Mutating a nanobody against an archaeal ACT domain-containing protein

The target, an ACT domain-containing protein from Archaea: MTADSETKEIKITPVGLDEQRKPIKLRITMEDAPGSLAKIASTFGSLGISLMYGESVIIEKEKKAMWTVISPTPDISLDELEQKLKDEGDALNVEVVPL

The starting nanobody (both chains numbered sequentially, not by an antibody scheme): EVQLQASGGGLVQAGGSLRLSCAASGRTDSLQLMAWFRQAPGKEREFVTAINLLGGGTSYTDSVKGRFTISRDNAKNTVYLEMNSLKPEDTAVYYCATSHRFRLGIPPPPSFMDYWGQGTQVTVSS

Modelled complex:
Amino acid sequence: MTADSETKEIKITPVGLDEQRKPIKLRITMEDAPGSLAKIASTFGSLGISLMYGESVIIEKEKKAMWTVISPTPDISLDELEQKLKDEGDALNVEVVPL
Amino acid sequence: EVQLQASGGGLVQAGGSLRLSCAASGRTDSLQLMAWFRQAPGKEREFVTAINLLGGGTSYTDSVKGRFTISRDNAKNTVYLEMNSLKPEDTAVYYCATSHRFRLGIPPPPSFMDYWGQGTQVTVSS
Repeated sequence: MTADSETKEIKITPVGLDEQRKPIKLRITMEDAPGSLAKIASTFGSLGISLMYGESVIIEKEKKAMWTVISPTPDISLDELEQKLKDEGDALNVEVVPL
Repeated sequence: EVQLQASGGGLVQAGGSLRLSCAASGRTDSLQLMAWFRQAPGKEREFVTAINLLGGGTSYTDSVKGRFTISRDNAKNTVYLEMNSLKPEDTAVYYCATSHRFRLGIPPPPSFMDYWGQGTQVTVSS
């Protein structure tokens, strides 16, 4: 633990905390129909996942929409998350994308 | 297309209470965030509070925490703002707004919102 003329602090940095808690970004494709977004959101809720950001856009009116979300790192694997979103949320596609 | 109708404003003495309502109609099933902003005479429109329409999470600007409560009606596309312990500095036109996006942790700027209501006047007298 040192201080010098350029840096005057003792560094106790939680090593790996940002990486262990690094959020993930997902693009989720669904049917553009009433209730579709709510069903996918409900799946995240049943998994205890509080999303940090969400944005929906219509890809093809009355057929396809996309929901882009930022999620904390889930306690389950990404494969398990994708499967639950498809099975319980009726997601058509789930893609992890760069932040 | 989404239309927002804000109501419930009025004149109240300092320390009093008011309840504002914001009803959304039209294509509402993709909305993710409802928020209240306010604009006092001669000032910029500022964020007051927001609620996540999918999960119910709320946020408040510091000056209203503990005094204001945002909530929504489970049966309708309506949010409410309960305003208690009102102060003269709360005097403003209150606007509800909504967005196809949501975020946590950082108050949304006005540009984050896709649709705006006409506003309702709140006046708090000394």

All structures and binding effects here came from computation, not measurement.

The first mutant changed the binder's phenylalanine 102 to methionine, in CDR3, and predicted binding strongly favored the starting design. Phe102 had rested against the target's Leu51, Tyr53 and Gly54, with a backbone hydrogen bond to Gly54. With methionine, no reliable complex emerged. A flexible chain, although hydrophobic, probably could not replace the flat ring.

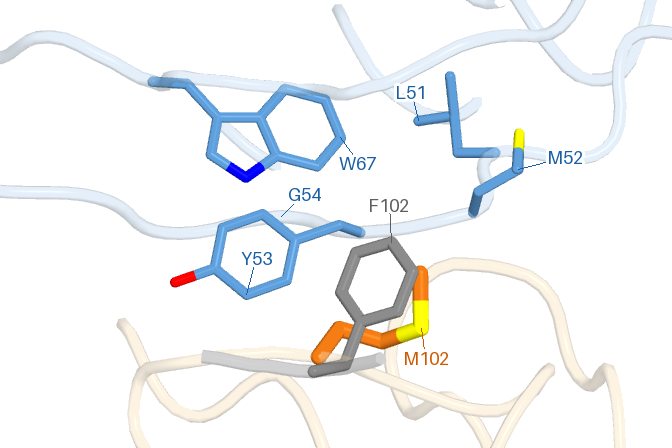
Phenylalanine 102 to methionine near the target's Leu51, Tyr53 and Gly54, with the old side chain gray, the new one orange and target residues blue. Each close-up shows one of several predicted models, with close polar atoms joined by dashes; some don't hold up in repeat predictions, and the text doesn't count them.

Leucine 104 to glutamate, also in CDR3, gave a better predicted binder and became the incumbent, meaning the best design so far. Both residues touched the target's Met52 and bonded to it backbone to backbone, while the binder's Arg103 gained contact with the target's Tyr53. Glutamate may suit a partly exposed edge, but its unchanged contacts did not explain the gain.

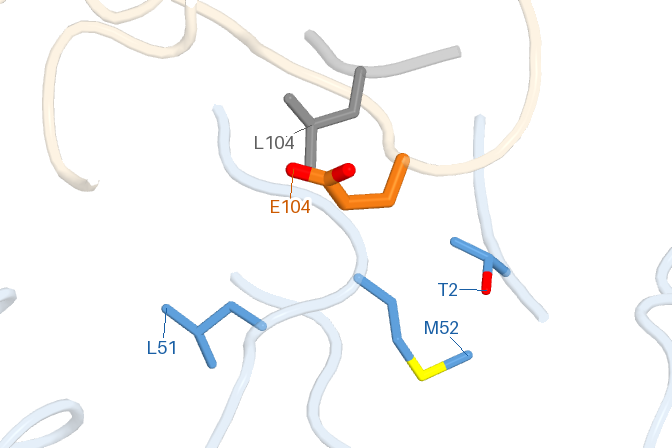
Leucine 104 to glutamate beside the target's Leu51 and Met52.

The next mutant combined arginine 27 to tyrosine in CDR1 with arginine 101 to valine and phenylalanine 102 to serine in CDR3. One would expect it to bind far more weakly than the incumbent, and it could not be placed reliably. Arg27 had formed a salt bridge with the target's Asp32, and Arg101 had lain against its Glu55. Losing the Phe102 ring was a plausible cause, though not an isolated one.

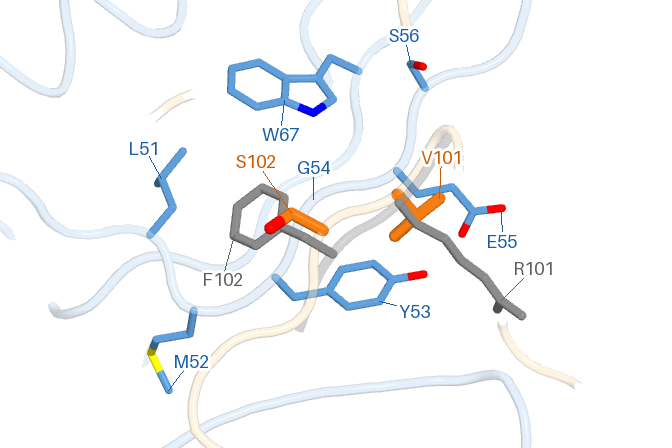
Arginine 101 to valine and phenylalanine 102 to serine, overlaid on the earlier pose near the target's Tyr53, Gly54 and Glu55.

With phenylalanine 102 to serine, proline 109 to aspartate and phenylalanine 112 to leucine, all in CDR3, expected binding fell sharply. Again the binding mode was unresolved. Pro109 had made no consistent contact, while Phe112 had touched the target's Tyr53. Small, polar Ser102 was a suspect, but its companions could have contributed.

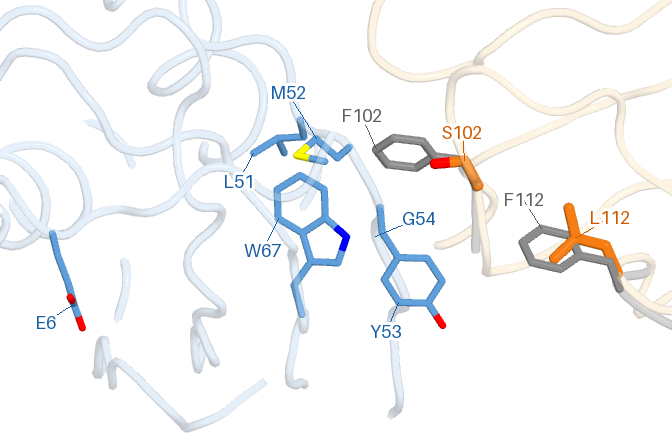
Phenylalanine 102 to serine and phenylalanine 112 to leucine around the target's Leu51, Tyr53 and Gly54.

With aspartate 29 to tyrosine, in CDR1, the modelled association was much stronger, and this mutant became the incumbent. Asp29 had touched only the target's Pro34. Tyrosine lay along the target's Asp32, Ala33 and Pro34 and hydrogen-bonded to Asp32, while the binder's Arg27 gained contact with the target's Lys61. Covering this loop, and removing a negative charge near an acidic residue, probably both helped.

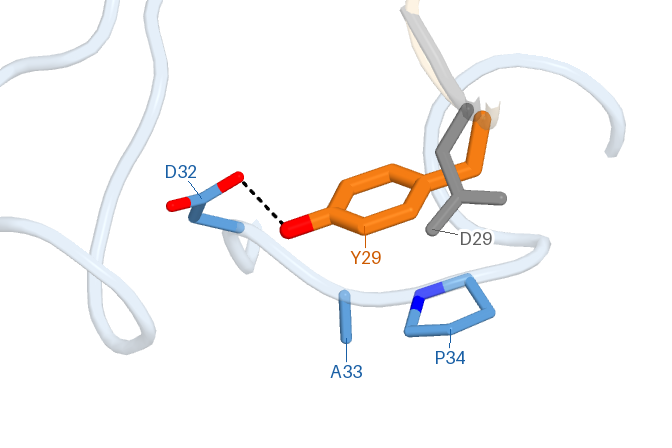
Aspartate 29 to tyrosine at the target's Asp32, Ala33 and Pro34.

Glutamine 32 to tyrosine, in the binder's CDR1, was predicted to lower affinity greatly. Tyrosine still touched the target's Leu37 and Trp67 but lacked glutamine's hydrogen bonds to Ser56 and Trp67. The binder's Leu53 picked up the target's Leu37 and Ala38, but its Leu54 lost Leu37 and its Tyr29 lost the bond to Asp32. The ring apparently cost polar contacts and disturbed its neighbors.

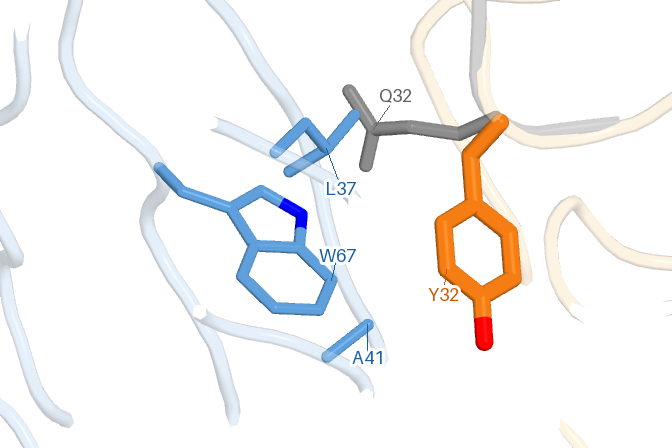
Glutamine 32 to tyrosine near the target's Leu37 and Trp67, with the old binder overlaid on the new pose.

Serine 30 to aspartate in CDR1 came together with arginine 103 to isoleucine and phenylalanine 112 to leucine in CDR3. The predicted advantage went to the mutant, and all three were carried forward. Position 30 only grazed the target's Leu37 and Ser56, before and after. Ile103 kept the contact with the target's Tyr53, whereas Leu112 gave it up. The binder's Arg27 moved from the target's like-charged Lys61 to Ile58, and its Tyr29 lost packing against Asp32 but kept the hydrogen bond. Reduced repulsion may have helped, but no single mutation could be credited.

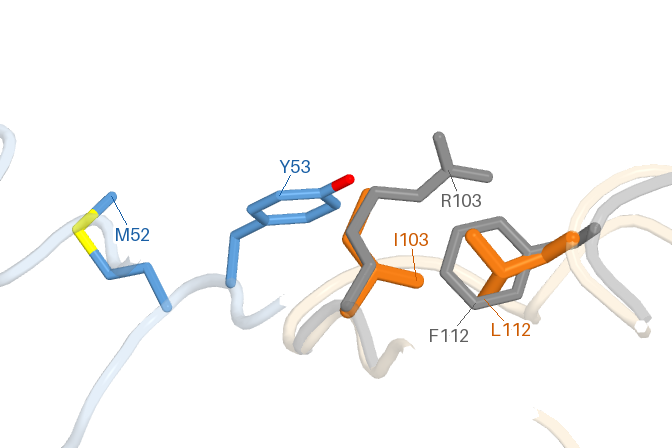
Arginine 103 to isoleucine and phenylalanine 112 to leucine near the target's Met52 and Tyr53.

Phenylalanine 102 to arginine made a far worse predicted binder than the incumbent, with no credible placement on the target. The largely nonpolar patch around the target's Leu51, Tyr53 and Gly54 was presumably a poor home for a long, charged side chain.

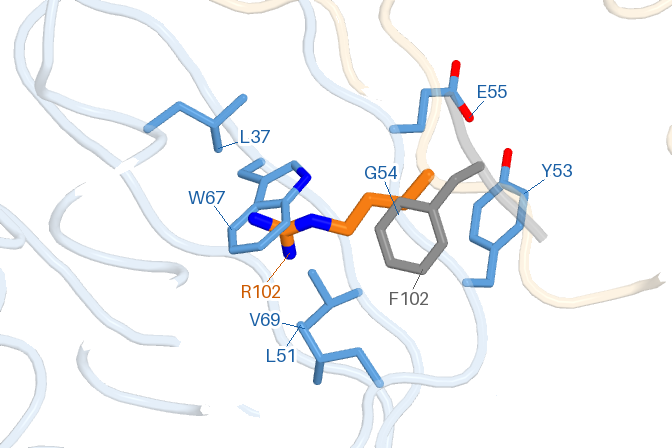
Phenylalanine 102 to arginine, overlaid on the earlier pose near the target's Leu51, Tyr53 and Gly54.

Leucine 54 to tyrosine in CDR2 was then combined with arginine 101 to glutamate and phenylalanine 102 to tyrosine. One would expect much weaker binding, and the complex was left uncertain. Leu54 had nestled against the target's Leu37, Ala41 and Trp67. Crowding there, repulsion between the binder's Glu101 and the target's Glu55, or the new hydroxyl at 102 could each have been responsible.

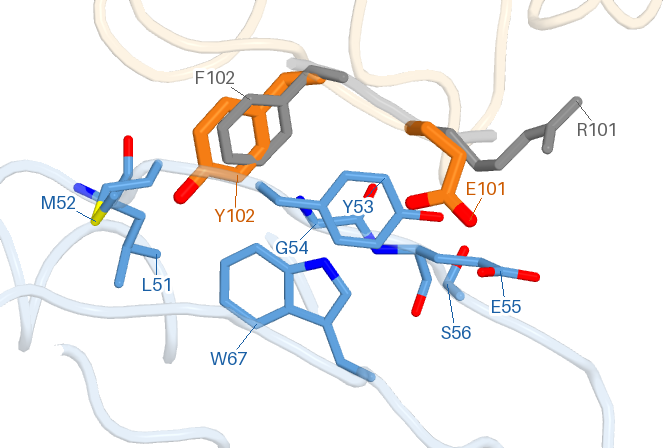
Arginine 101 to glutamate and phenylalanine 102 to tyrosine, overlaid on the earlier pose near the target's Tyr53, Gly54 and Glu55.

With tyrosine 29 to leucine, expected binding decreased relative to the incumbent. Leucine kept the target's Pro34 but lost Ala33 and the hydrogen bond to Asp32. The binder's Phe102 gained contact with the target's Trp67, evidently without compensating. Hydrophobicity seemed to supply only part of what tyrosine offered.

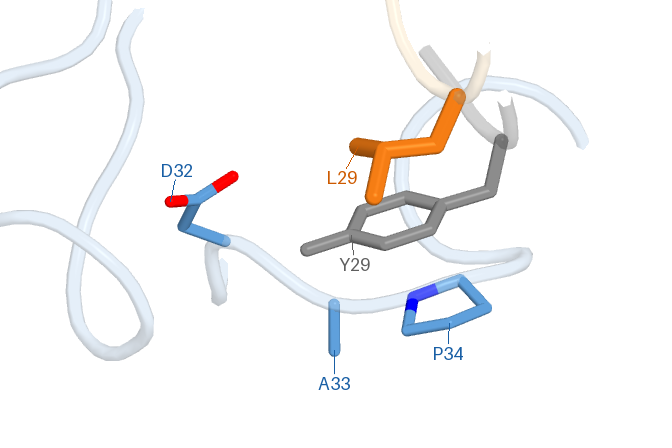
Tyrosine 29 to leucine at the target's Asp32, Ala33 and Pro34.

With the binder's glutamine 32 to leucine, the computed association was far weaker. Leucine touched the target's Glu55 and Trp67 but lost Leu37 and the hydrogen bonds to Ser56 and Trp67, although the binder's Asp30 gained a backbone hydrogen bond with Ser56. Since tyrosine had dropped the same bonds, glutamine's amide was probably what mattered.

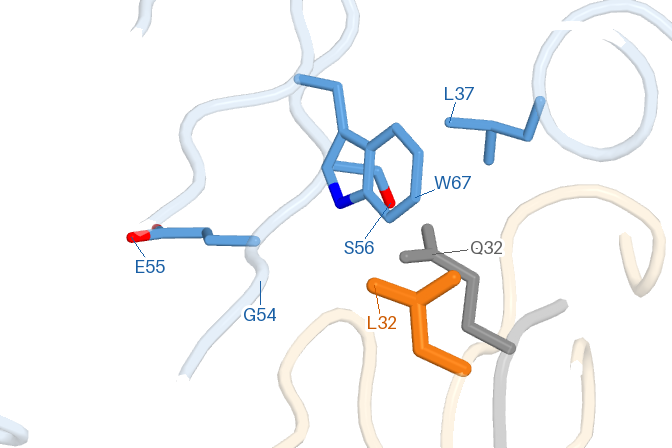
Glutamine 32 to leucine among the target's Leu37, Glu55, Ser56 and Trp67.

Leucine 54 to aspartate was predicted to be strongly affinity-lowering and yielded no dependable pose. Leucine had fitted against the target's Leu37, Ala41 and Trp67, where a short carboxylate would likely shed water without finding a charged partner.

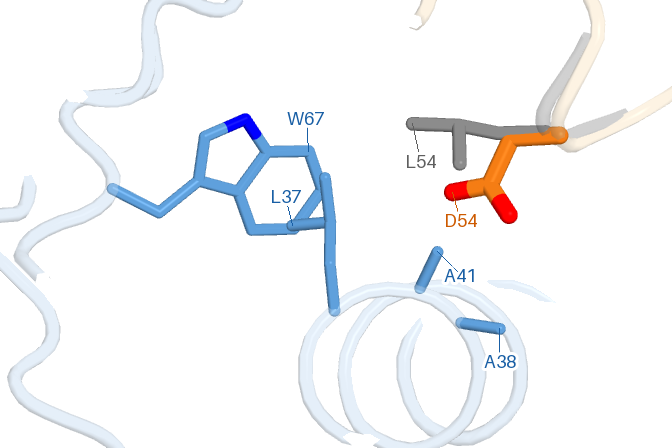
Leucine 54 to aspartate, overlaid on the earlier pose near the target's Leu37, Ala41 and Trp67.

For tyrosine 29 to asparagine, predicted binding favored the incumbent by a wide margin. Like the original aspartate, asparagine touched only the target's Pro34, losing Ala33 and the bond to Asp32. It carried no charge, so tyrosine's benefit probably involved its reach and surface, beyond simply removing an acid.

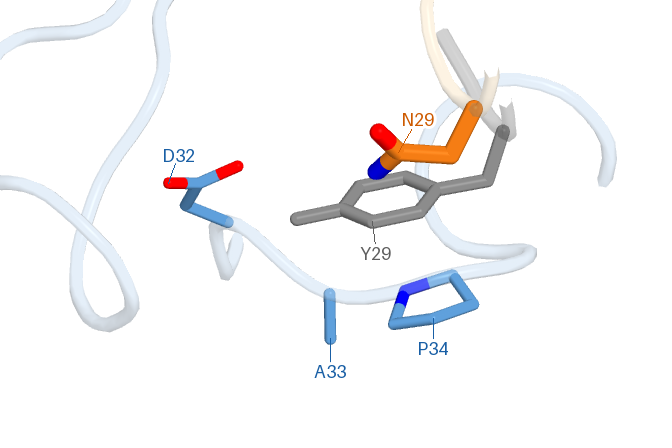
Tyrosine 29 to asparagine at the target's Asp32, Ala33 and Pro34.

Arginine 101 to serine gave about as good a predicted binder as the incumbent, which stayed in place. Serine still touched the target's Glu55, and the binder's His100 gained a further hydrogen bond with the target's Ser56. The positive charge therefore appeared dispensable, despite the acidic neighbor.

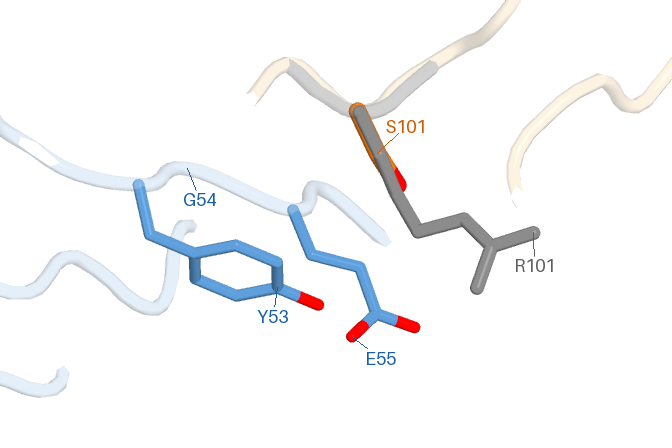
Arginine 101 to serine beside the target's Gly54 and Glu55.

Tyrosine 29 to leucine was next joined by isoleucine 103 to methionine and glutamate 104 to aspartate. One would expect this mutant to bind far more weakly. Leu29 left the target's Asp32 loop for Leu37, Ser56 and Ile58, with a backbone hydrogen bond to Ser56. Positions 103 and 104 kept their contacts with the target's Tyr53 and Met52. Leu29 alone had been less harmful, so the other mutations may have added to the loss.

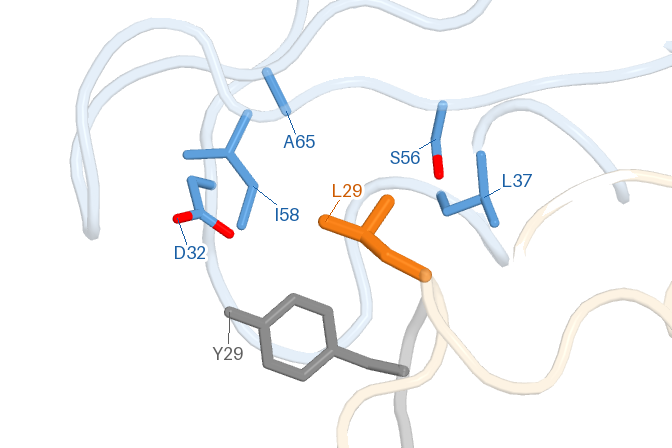
Tyrosine 29 to leucine near the target's Asp32, Leu37, Ser56 and Ile58, with the old binder overlaid on the new pose.

With phenylalanine 102 to tyrosine on its own, expected binding dropped steeply. Tyrosine kept the contact with the target's Tyr53 and the backbone bond to Gly54 but no longer packed against Leu51 or Gly54. Even an added hydroxyl seemed too much for this site.

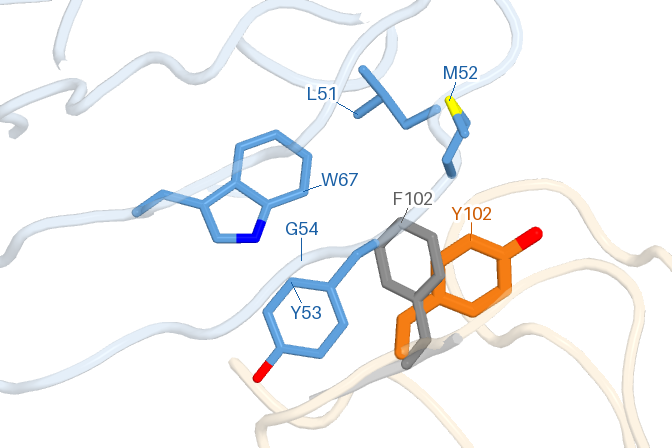
Phenylalanine 102 to tyrosine near the target's Leu51, Tyr53 and Gly54.

The best design overall carried aspartate 29 to tyrosine, serine 30 to aspartate, arginine 103 to isoleucine, leucine 104 to glutamate and phenylalanine 112 to leucine. It was predicted to bind far better than the start, with a confidently modelled interface.

Its sequence: EVQLQASGGGLVQAGGSLRLSCAASGRTYDLQLMAWFRQAPGKEREFVTAINLLGGGTSYTDSVKGRFTISRDNAKNTVYLEMNSLKPEDTAVYYCATSHRFIEGIPPPPSLMDYWGQGTQVTVSS

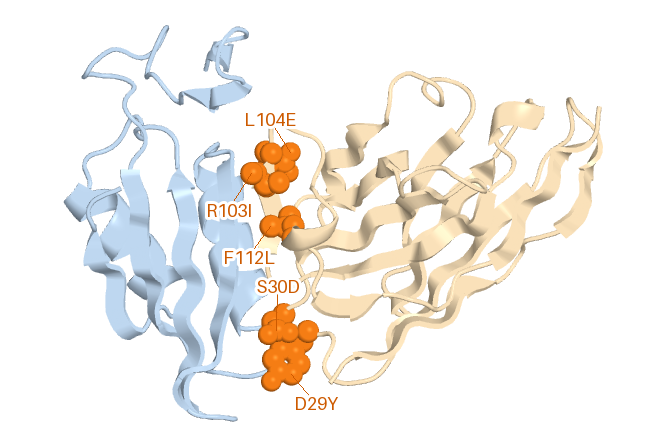
The final complex, with the target pale blue, the binder pale orange and side chains differing from the start as orange spheres.

The predictions favored a CDR3 running along the target's Met52 to Ser56 strand, held by backbone hydrogen bonds from binder positions 100, 102 and 104. They favored phenylalanine at 102, hydrophobic leucine at 54 against the target's Leu37, Ala41 and Trp67, and glutamine at 32 to bond with its Ser56 and Trp67. Tyrosine was preferred at 29, where it covered the target's Ala33 and Pro34 and reached Asp32, which also paired with the binder's Arg27. Glutamate beat leucine at 104, serine was tolerated at 101, and Asp30, Ile103 and Leu112 were supported only as a group. The predictions argued against replacing Phe102 even conservatively, putting an acid at 54, giving up the amide at 32, or shortening the side chain at 29.